The target is an acylphosphatase from Methanoregulaceae: MKKVLVRVRGRVQGVGFRYFVRDAAMIHGVTGWVKNNPDGSVSVAASGEEGILRDFLQDLWAKDDPIIRVNAMHTEWHDADNPGEGFEIRR

The starting binder is a nanobody (VHH): EVQLVESGGGLVQPGGSLRLSCAASGFTFSDYKMSWVRQAPGKGLEWIGYIRSDGSADYNPSLKSLVTISRDNSKNTLYLQMNSLRAEDTATYYCAKLPGGDSGGSSSGGSRIYWGQGTTVTVSS

This is the structural model for those sequences.
């Protein structure tokens, strides 16, 4: 069981990215949250099995999306005891 | 246009087994991860598992012993095998197409996720 903290940079605010992250989390069985940061980046916290989290993170690049553009992703990995429930969009 | 149509739902006794199908069209099925999700009456969505293009799968740990996901890429069909069914497995079952192709940077359709209409399973004692 792992947790990942991610900072995503690019054209990721005001373009539907947080909703995309939530939906991607649901269909991978990942729990956590996503929020916009004041500097224009987006923070994601996600918990799950390491292999599942890696698949989830790969999808977050939003490749070939006509509007969302992910330019960089900084990831910190941690051990986790128990995932929370659901995946929420925070303000 | 992407279409996903689930089938195989119905009434089953506790302890029984059932296989659901999800017929896919409108995209290159073999390139994409596919997921099963369910919703019990009055409850939120519960993730069951997903299967990669190569046939490997990951599951919700609480359901892993009861379910098996498989795919037949030659028939563009996703399957969910359920065993030892209980009343709490009563739900509408949905398949979903995950965004992007599998790893390697290829994509056909951007970040959109597509859902089927659902098939209802009722487990009644």
């Amino acid at each position: 069981m792992k947790k990942v903290l991610v900072r995503v940079r690019g054209r990721v605010q005001g373009v539907g990215f947080r909703y995309f992250v939530r939906d991607a989390a649901m269909i991978h069985g990942v729990t956590g949250w996503v929020k916009n940061n004041p500097d224009g980046s987006v923070s994601v916290a996600a918990s799950g099995e390491e292999g599942i989290l890696r698949d989830f993170l790969q999808d977050l690049w939003a490749k070939d999306d006509p509007i969302i553009r992910v330019n960089a992703m900084h990831t910190e990995w941690h051990d986790a005891d128990n995932p929370g429930e659901g995946f929420e969009i925070r303000r | 246009e992407v279409q996903l149509v689930e089938s195989g739902g119905g009434l089953v006794q506790p302890g029984g087994s059932l296989r659901l199908s999800c017929a896919a069209s409108g995209f290159t099925f073999s390139d994409y991860k596919m997921s099963w999700v369910r919703q019990a009456p009055g409850k939120g969505l519960e993730w069951i598992g997903y299967i990669r293009s190569d046939g490997s799968a990951d599951y919700n740990p609480s359901l892993k012993s009861l379910v098996t996901i498989s795919r037949d890429n030659s028939k563009n069909t996703l399957y969910l095998q359920m065993n030892s069914l209980r009343a709490e497995d009563t739900a509408t079952y949905y398949c979903a197409k995950l965004p992007g192709g599998d790893s390697g940077g290829s994509s056909s359709g951007g970040s959109r996720i597509y859902w089927g209409q659902g098939t209802t399973v009722t487990v009644s004692s």

The site on the target is mostly helical. Phe20, Ala24, Met26, Ile27 and Ile52 offer nonpolar surface, alongside His28 and the acidic Asp23, Asp55 and Asp59, while a loop adds Lys63, Asp64 and Asp65. Numbering is sequential along each chain and follows no antibody scheme. All mutations are in the binder, and each mutant is made from the running best, initially the starting design. Structures and outcomes alike are computed, not measured.

Problem: Could Y50N/R52N/G110P cost the binder some of its grip on the target?

Solution: Yes, the predicted grip loosens greatly. In CDR2, Tyr50 lies against the target's His28 and Ile52 and hydrogen-bonds to its Asp55, with which the binder's Arg52 forms a salt bridge. Short, neutral asparagines probably cannot replace these, and proline may constrain CDR3. The mutant has no reliable bound structure, and the three effects cannot be separated.

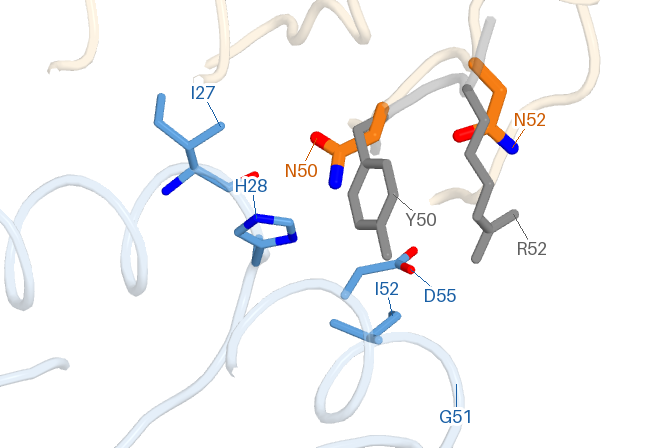
Y50N/R52N, with old side chains in gray, new ones in orange, and target residues including His28, Ile52 and Asp55 in blue. Only one of the repeated predictions is pictured each time, with dashes for its possible hydrogen bonds; only those that persist from model to model count as bonds in the text.

Problem: Report the expected binding outcome of K33D/G110N/S111H relative to the running best.

Solution: Likely much impaired. Lys33 in CDR1 forms a salt bridge with target Asp59, and Ser111 in CDR3 hydrogen-bonds to target Asp65. The mutant cannot be placed with confidence. Setting one acid opposite another plausibly causes repulsion, though the CDR3 mutations may contribute.

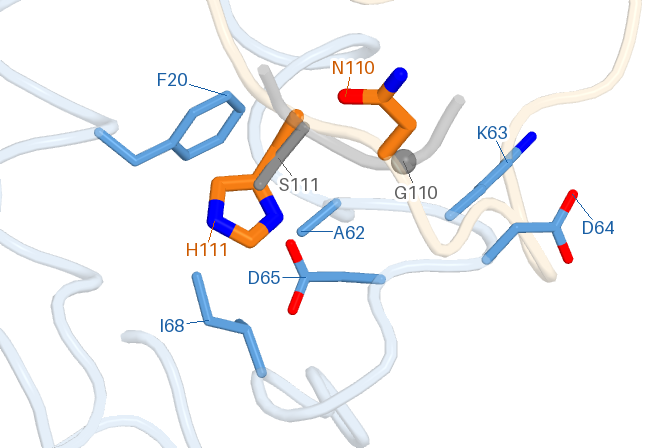
G110N/S111H laid onto the earlier design's pose, with target Phe20, Lys63, Asp64 and Asp65.

Problem: Is predicted binding lower or higher after K33I?

Solution: Far lower in the model. Isoleucine can supply neither the lysine's salt bridge to target Asp59 nor its hydrogen bond to target His28, and no convincing complex emerges. This suggests that losing the long, positive side chain is damaging even without added repulsion.

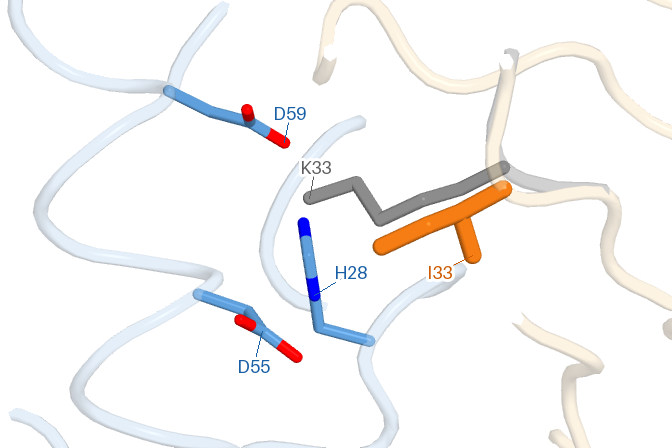
K33I with target His28, Asp55 and Asp59.

Problem: Does A96Y compromise recognition of the target?

Solution: Yes, predicted recognition is severely compromised. Ala96, at the base of CDR3, only grazes target Ile27. There may be no room for a tyrosine ring, although the mutant's placement is too uncertain to confirm this.

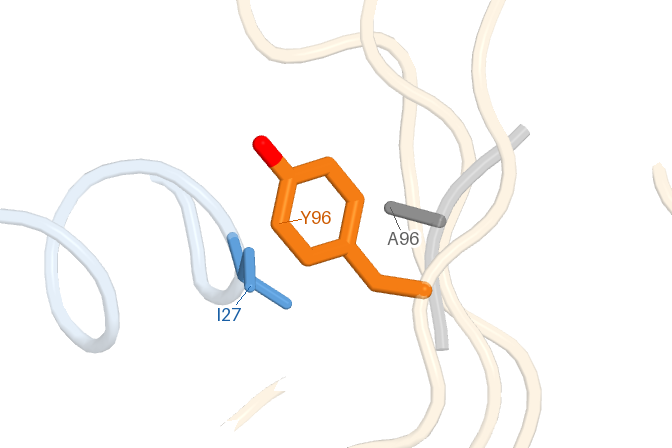
A96Y with target Ile27.

Problem: Only mutants expected to improve binding are kept. Does Y50M qualify?

Solution: It doesn't; predicted binding goes down. Methionine holds none of the tyrosine's contacts with target His28, Ile52 and Asp55, and the binder's Ser111 also leaves target Phe20. A flexible chain without a hydroxyl seems a poor substitute for the ring.

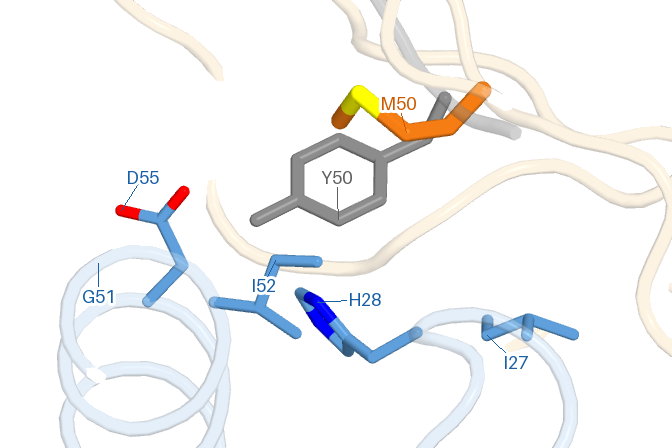
Y50M with target His28, Ile52 and Asp55.

Problem: After S35A, does the binder attach better than before?

Solution: Yes, it is predicted to attach better and becomes the running best. Ser35 in CDR1 hydrogen-bonds to the backbone of target Ile27, a residue that alanine merely brushes. Framework Trp47 loses its bond to that backbone too. However, framework Val37 and Trp115 now meet target Met26, and this nonpolar packing may outweigh the losses.

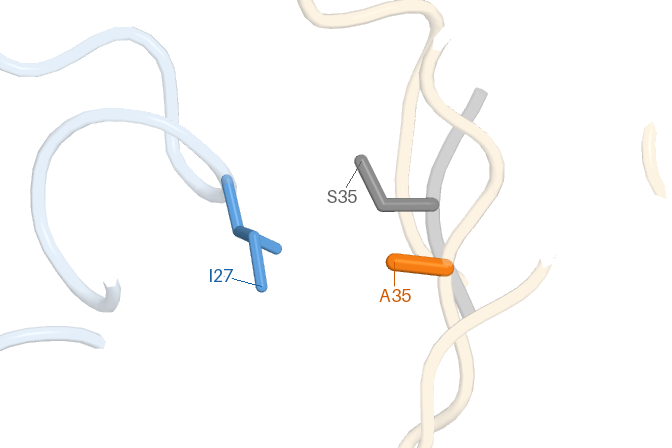
S35A with target Ile27.

Problem: Could R52Y/D58S/G110E cost the binder some of its grip?

Solution: Yes, the modelled grip loosens. The binder's Tyr52 hydrogen-bonds to target Asp55 but cannot keep the salt bridge. Its Ser58 removes a like charge near that acid while giving up contact with target Ile52, and its Glu110 skims target Asp65 and Pro66. The lost charge pair is one plausible cause among several.

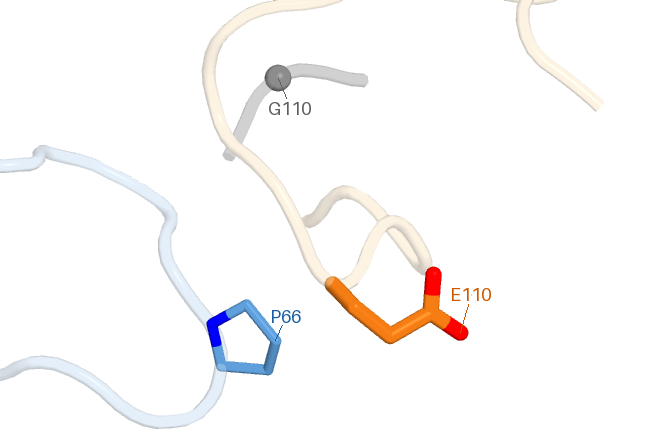
G110E with target Pro66, the old binder laid onto the new pose.

Problem: Report the expected outcome of L98A relative to the running best.

Solution: Likely improved, so L98A is carried forward with S35A. Leu98 in CDR3 rests on target Ile27 and His28, whereas alanine scarcely reaches the target. Other binder residues gain: Lys33 packs against His28, Ala35 meets Ile27, and Trp47 recovers its backbone hydrogen bond. The smaller side chain may let them settle closer.

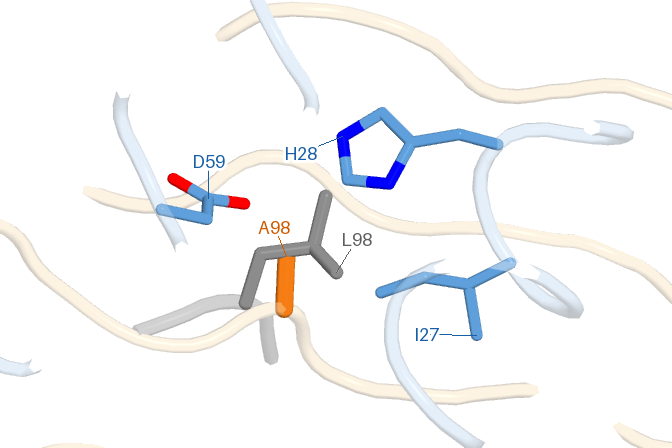
L98A with target Ile27, His28 and Asp59.

Problem: Is predicted binding lower or higher after A35W?

Solution: Far lower, by prediction. The binder's Ala35 already sits against target Ile27, so tryptophan probably overfills the space. No dependable bound structure is found.

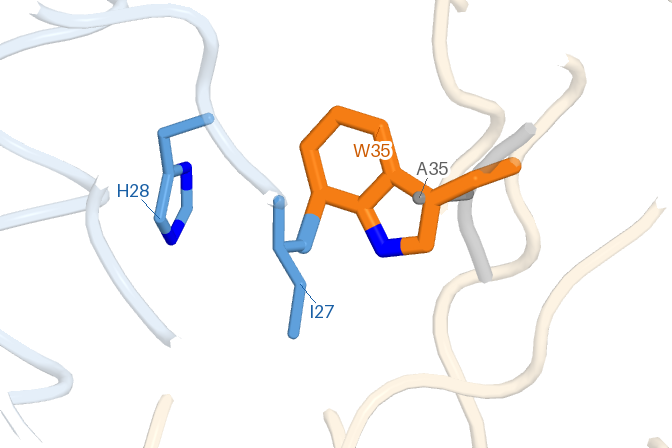
A35W with target Ile27 and His28.

Problem: Does A35S/G101P/S107N compromise recognition of the target?

Solution: No, predicted recognition improves, and this mutant becomes the running best. The restored Ser35 both touches target Ile27 and hydrogen-bonds to its backbone. In CDR3, Asn107 replaces a serine that has no stable contact, bonding to the backbone of target Lys63 and resting against Asp64. The binder's Pro101 hardly reaches target Gln58 but may stiffen the loop, while its Ser111 leaves target Phe20 and Ala62. No single mutation can take the credit.

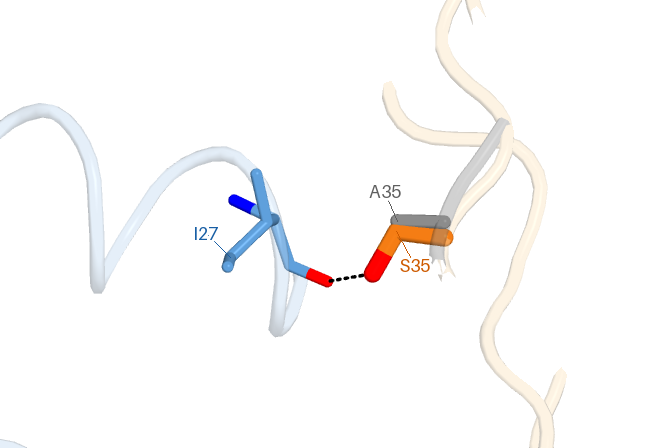
A35S with target Ile27.

Problem: Only expected improvements are kept. Does A96K qualify?

Solution: It doesn't; computed binding goes down. Where alanine only grazes target Ile27, lysine reaches Met26, but the binder shifts. Framework Leu45 and Trp47 lose their packing against target Met26 and Ile27, respectively, which apparently costs more than the new contact returns.

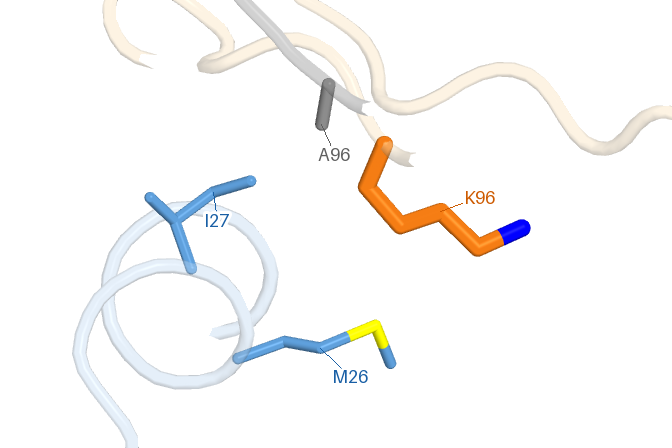
A96K with target Met26 and Ile27.

Problem: After P99I, does the binder attach better than before?

Solution: No, it is predicted to attach far less well. Pro99 in CDR3 lies against target Phe20 and Asp59; isoleucine keeps the first and trades the second for Ala24. Despite new hydrogen bonds to the target's loop, framework Trp47 and Trp115 lose their packing against target Ile27. Proline's rigidity may hold CDR3 in a shape that suits the wider interface.

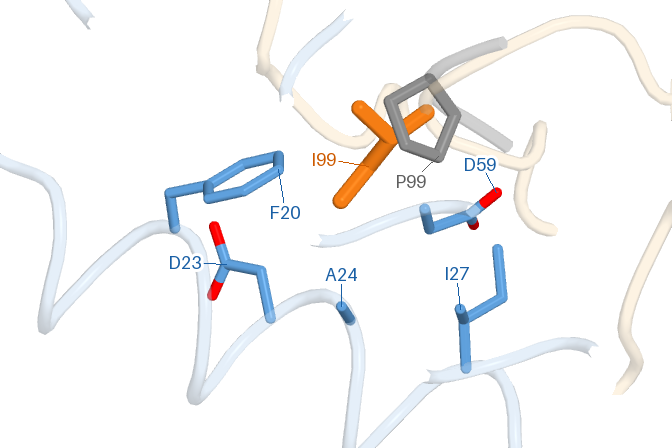
P99I with target Phe20, Ala24, Ile27 and Asp59.

Problem: Could Y50H cost the binder some of its grip?

Solution: Yes, the predicted grip loosens sharply. Histidine keeps the contact with target His28 and the hydrogen bond to Asp55, but no longer packs against target Ile52 or Asp55. The hydrogen bond appears insufficient without the larger ring.

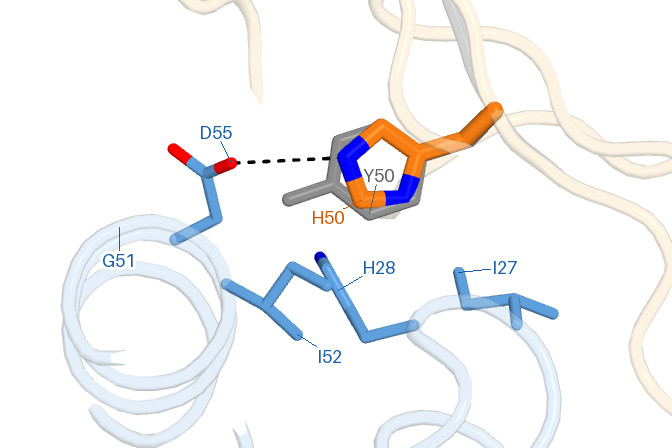
Y50H with target His28, Ile52 and Asp55.

Problem: Report the expected outcome of K33R relative to the running best.

Solution: Likely comparable, and lysine stays. Arginine preserves the salt bridge to target Asp59 and the contact with Asp55, and hydrogen-bonds to target His28 where lysine packs against it. Together with K33I, this points to positive charge as the main requirement.

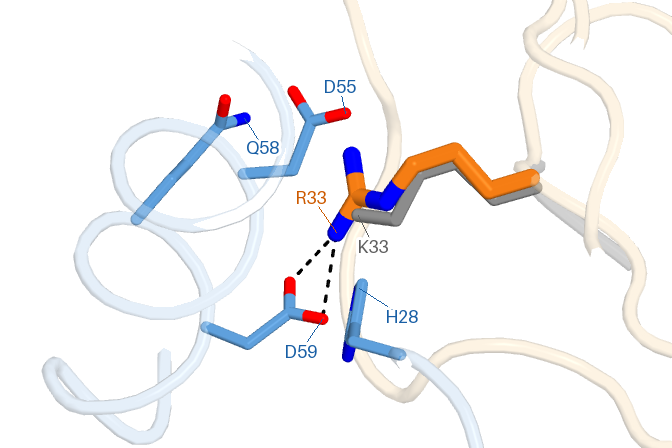
K33R with target His28, Asp55 and Asp59.

Problem: Is predicted binding lower or higher after Y50L?

Solution: Lower in the model. Leucine retains packing against target His28 and Ile52 but loses target Asp55, hydrogen bond included. The penalty is milder than with histidine, which suggests that covering Ile52 matters especially, although tyrosine serves both partners.

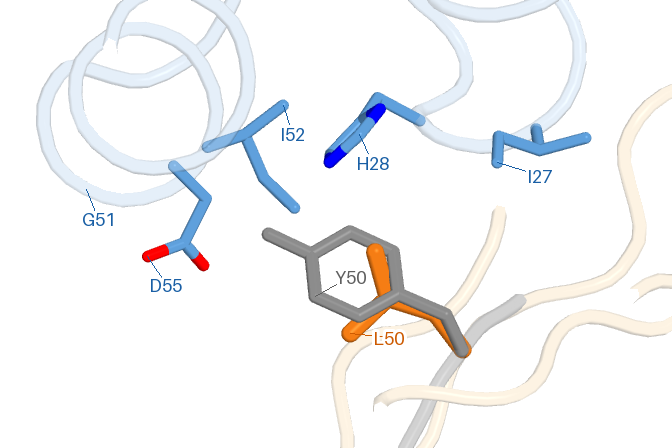
Y50L with target His28, Ile52 and Asp55.

Problem: Does G100Y compromise recognition of the target?

Solution: No, predicted recognition is essentially unaffected, and glycine stays. Glycine only brushes target Asp59, while tyrosine spreads across Phe20, Asp59, Ala62 and Lys63. Meanwhile the binder's Asn107 and Ser111 lose their hydrogen bonds to the target's loop, so gains and losses seem to cancel.

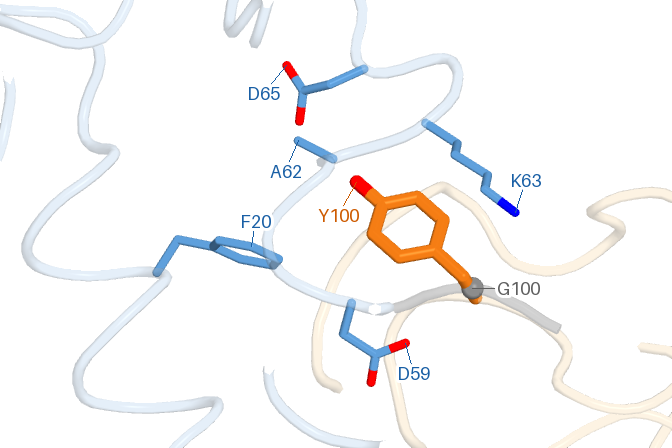
G100Y with target Phe20, Asp59, Ala62 and Lys63.

Problem: Only expected improvements are kept. Does I113L qualify?

Solution: It doesn't; modelled binding goes down. Ile113 in CDR3 fits against target Phe20, Asp23, Ala24 and Ile27. Leucine adds a hydrogen bond from its backbone to Asp23 but loses Phe20 and Ala24. The binder also shifts, shedding some framework packing against target Met26 and Ile27. Where the side chain branches seems to matter even at equal size.

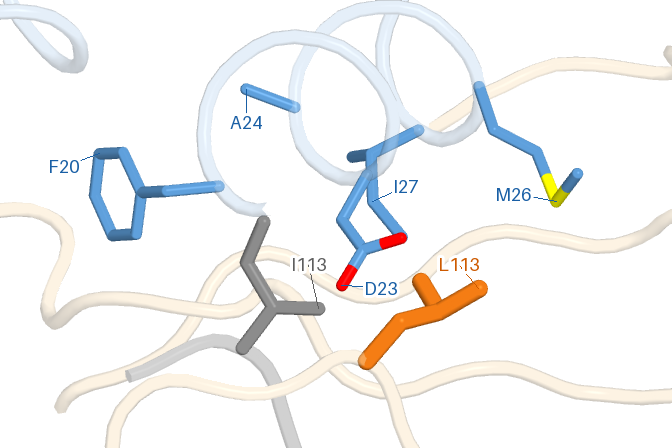
I113L with target Phe20, Asp23, Ala24 and Ile27.

Problem: After Y50W/P99T/G100R, does the binder attach better than before?

Solution: No, it is predicted to attach far less well. The binder's Arg100 forms salt bridges with target Asp55 and Asp59, and its Thr99 hydrogen-bonds to Asp59. Yet its Trp50 lacks tyrosine's bond to Asp55, the proline is gone, and its Lys33 switches from Asp59 to Asp55. Arginine may compete with that lysine, but the individual effects remain unresolved.

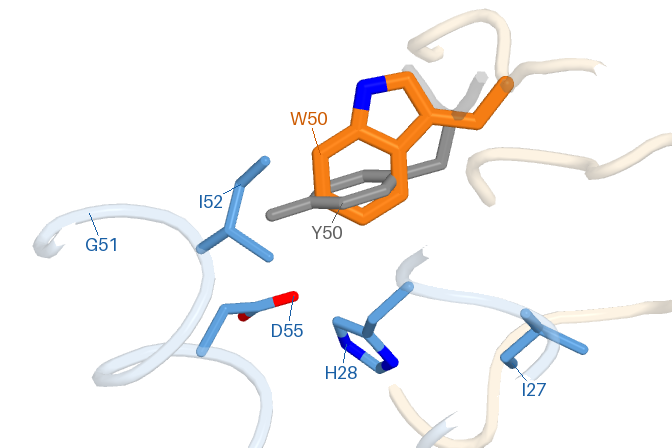
Y50W with target His28, Ile52 and Asp55.

The overall best design carries L98A/G101P/S107N, with position 35 back at serine, and is predicted to bind far better than the start: EVQLVESGGGLVQPGGSLRLSCAASGFTFSDYKMSWVRQAPGKGLEWIGYIRSDGSADYNPSLKSLVTISRDNSKNTLYLQMNSLRAEDTATYYCAKAPGPDSGGSNSGGSRIYWGQGTTVTVSS

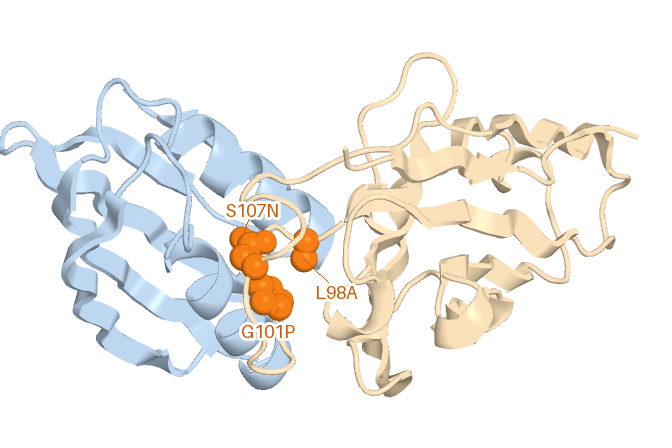
The final complex, with the target in pale blue, the binder in pale orange, and the side chains of L98A/G101P/S107N as orange spheres.

Against this target, the predictions favor well-placed positive charges facing the helical acids: lysine or arginine at binder position 33 for target Asp59, and probably arginine at 52 for target Asp55. At binder position 50 they favor tyrosine over every replacement tried, its ring covering target His28 and Ile52 while it hydrogen-bonds to Asp55.

The target's nonpolar surface, from Phe20 to Ile27, is best served by framework Val37, Leu45, Trp47 and Trp115, together with Pro99 and Ile113 in CDR3. Nearby binder positions do best when small: serine or alanine at 35, and alanine at 96 and 98. The target's loop takes polar partners, with the binder's Asn107 and Ser111 supplying hydrogen bonds and its Arg112 pairing with target Asp65.

The predictions argue against bulk at binder positions 35 and 96, removing the charge at 33, reshaping 99 or 113, and adding contacts that displace existing ones.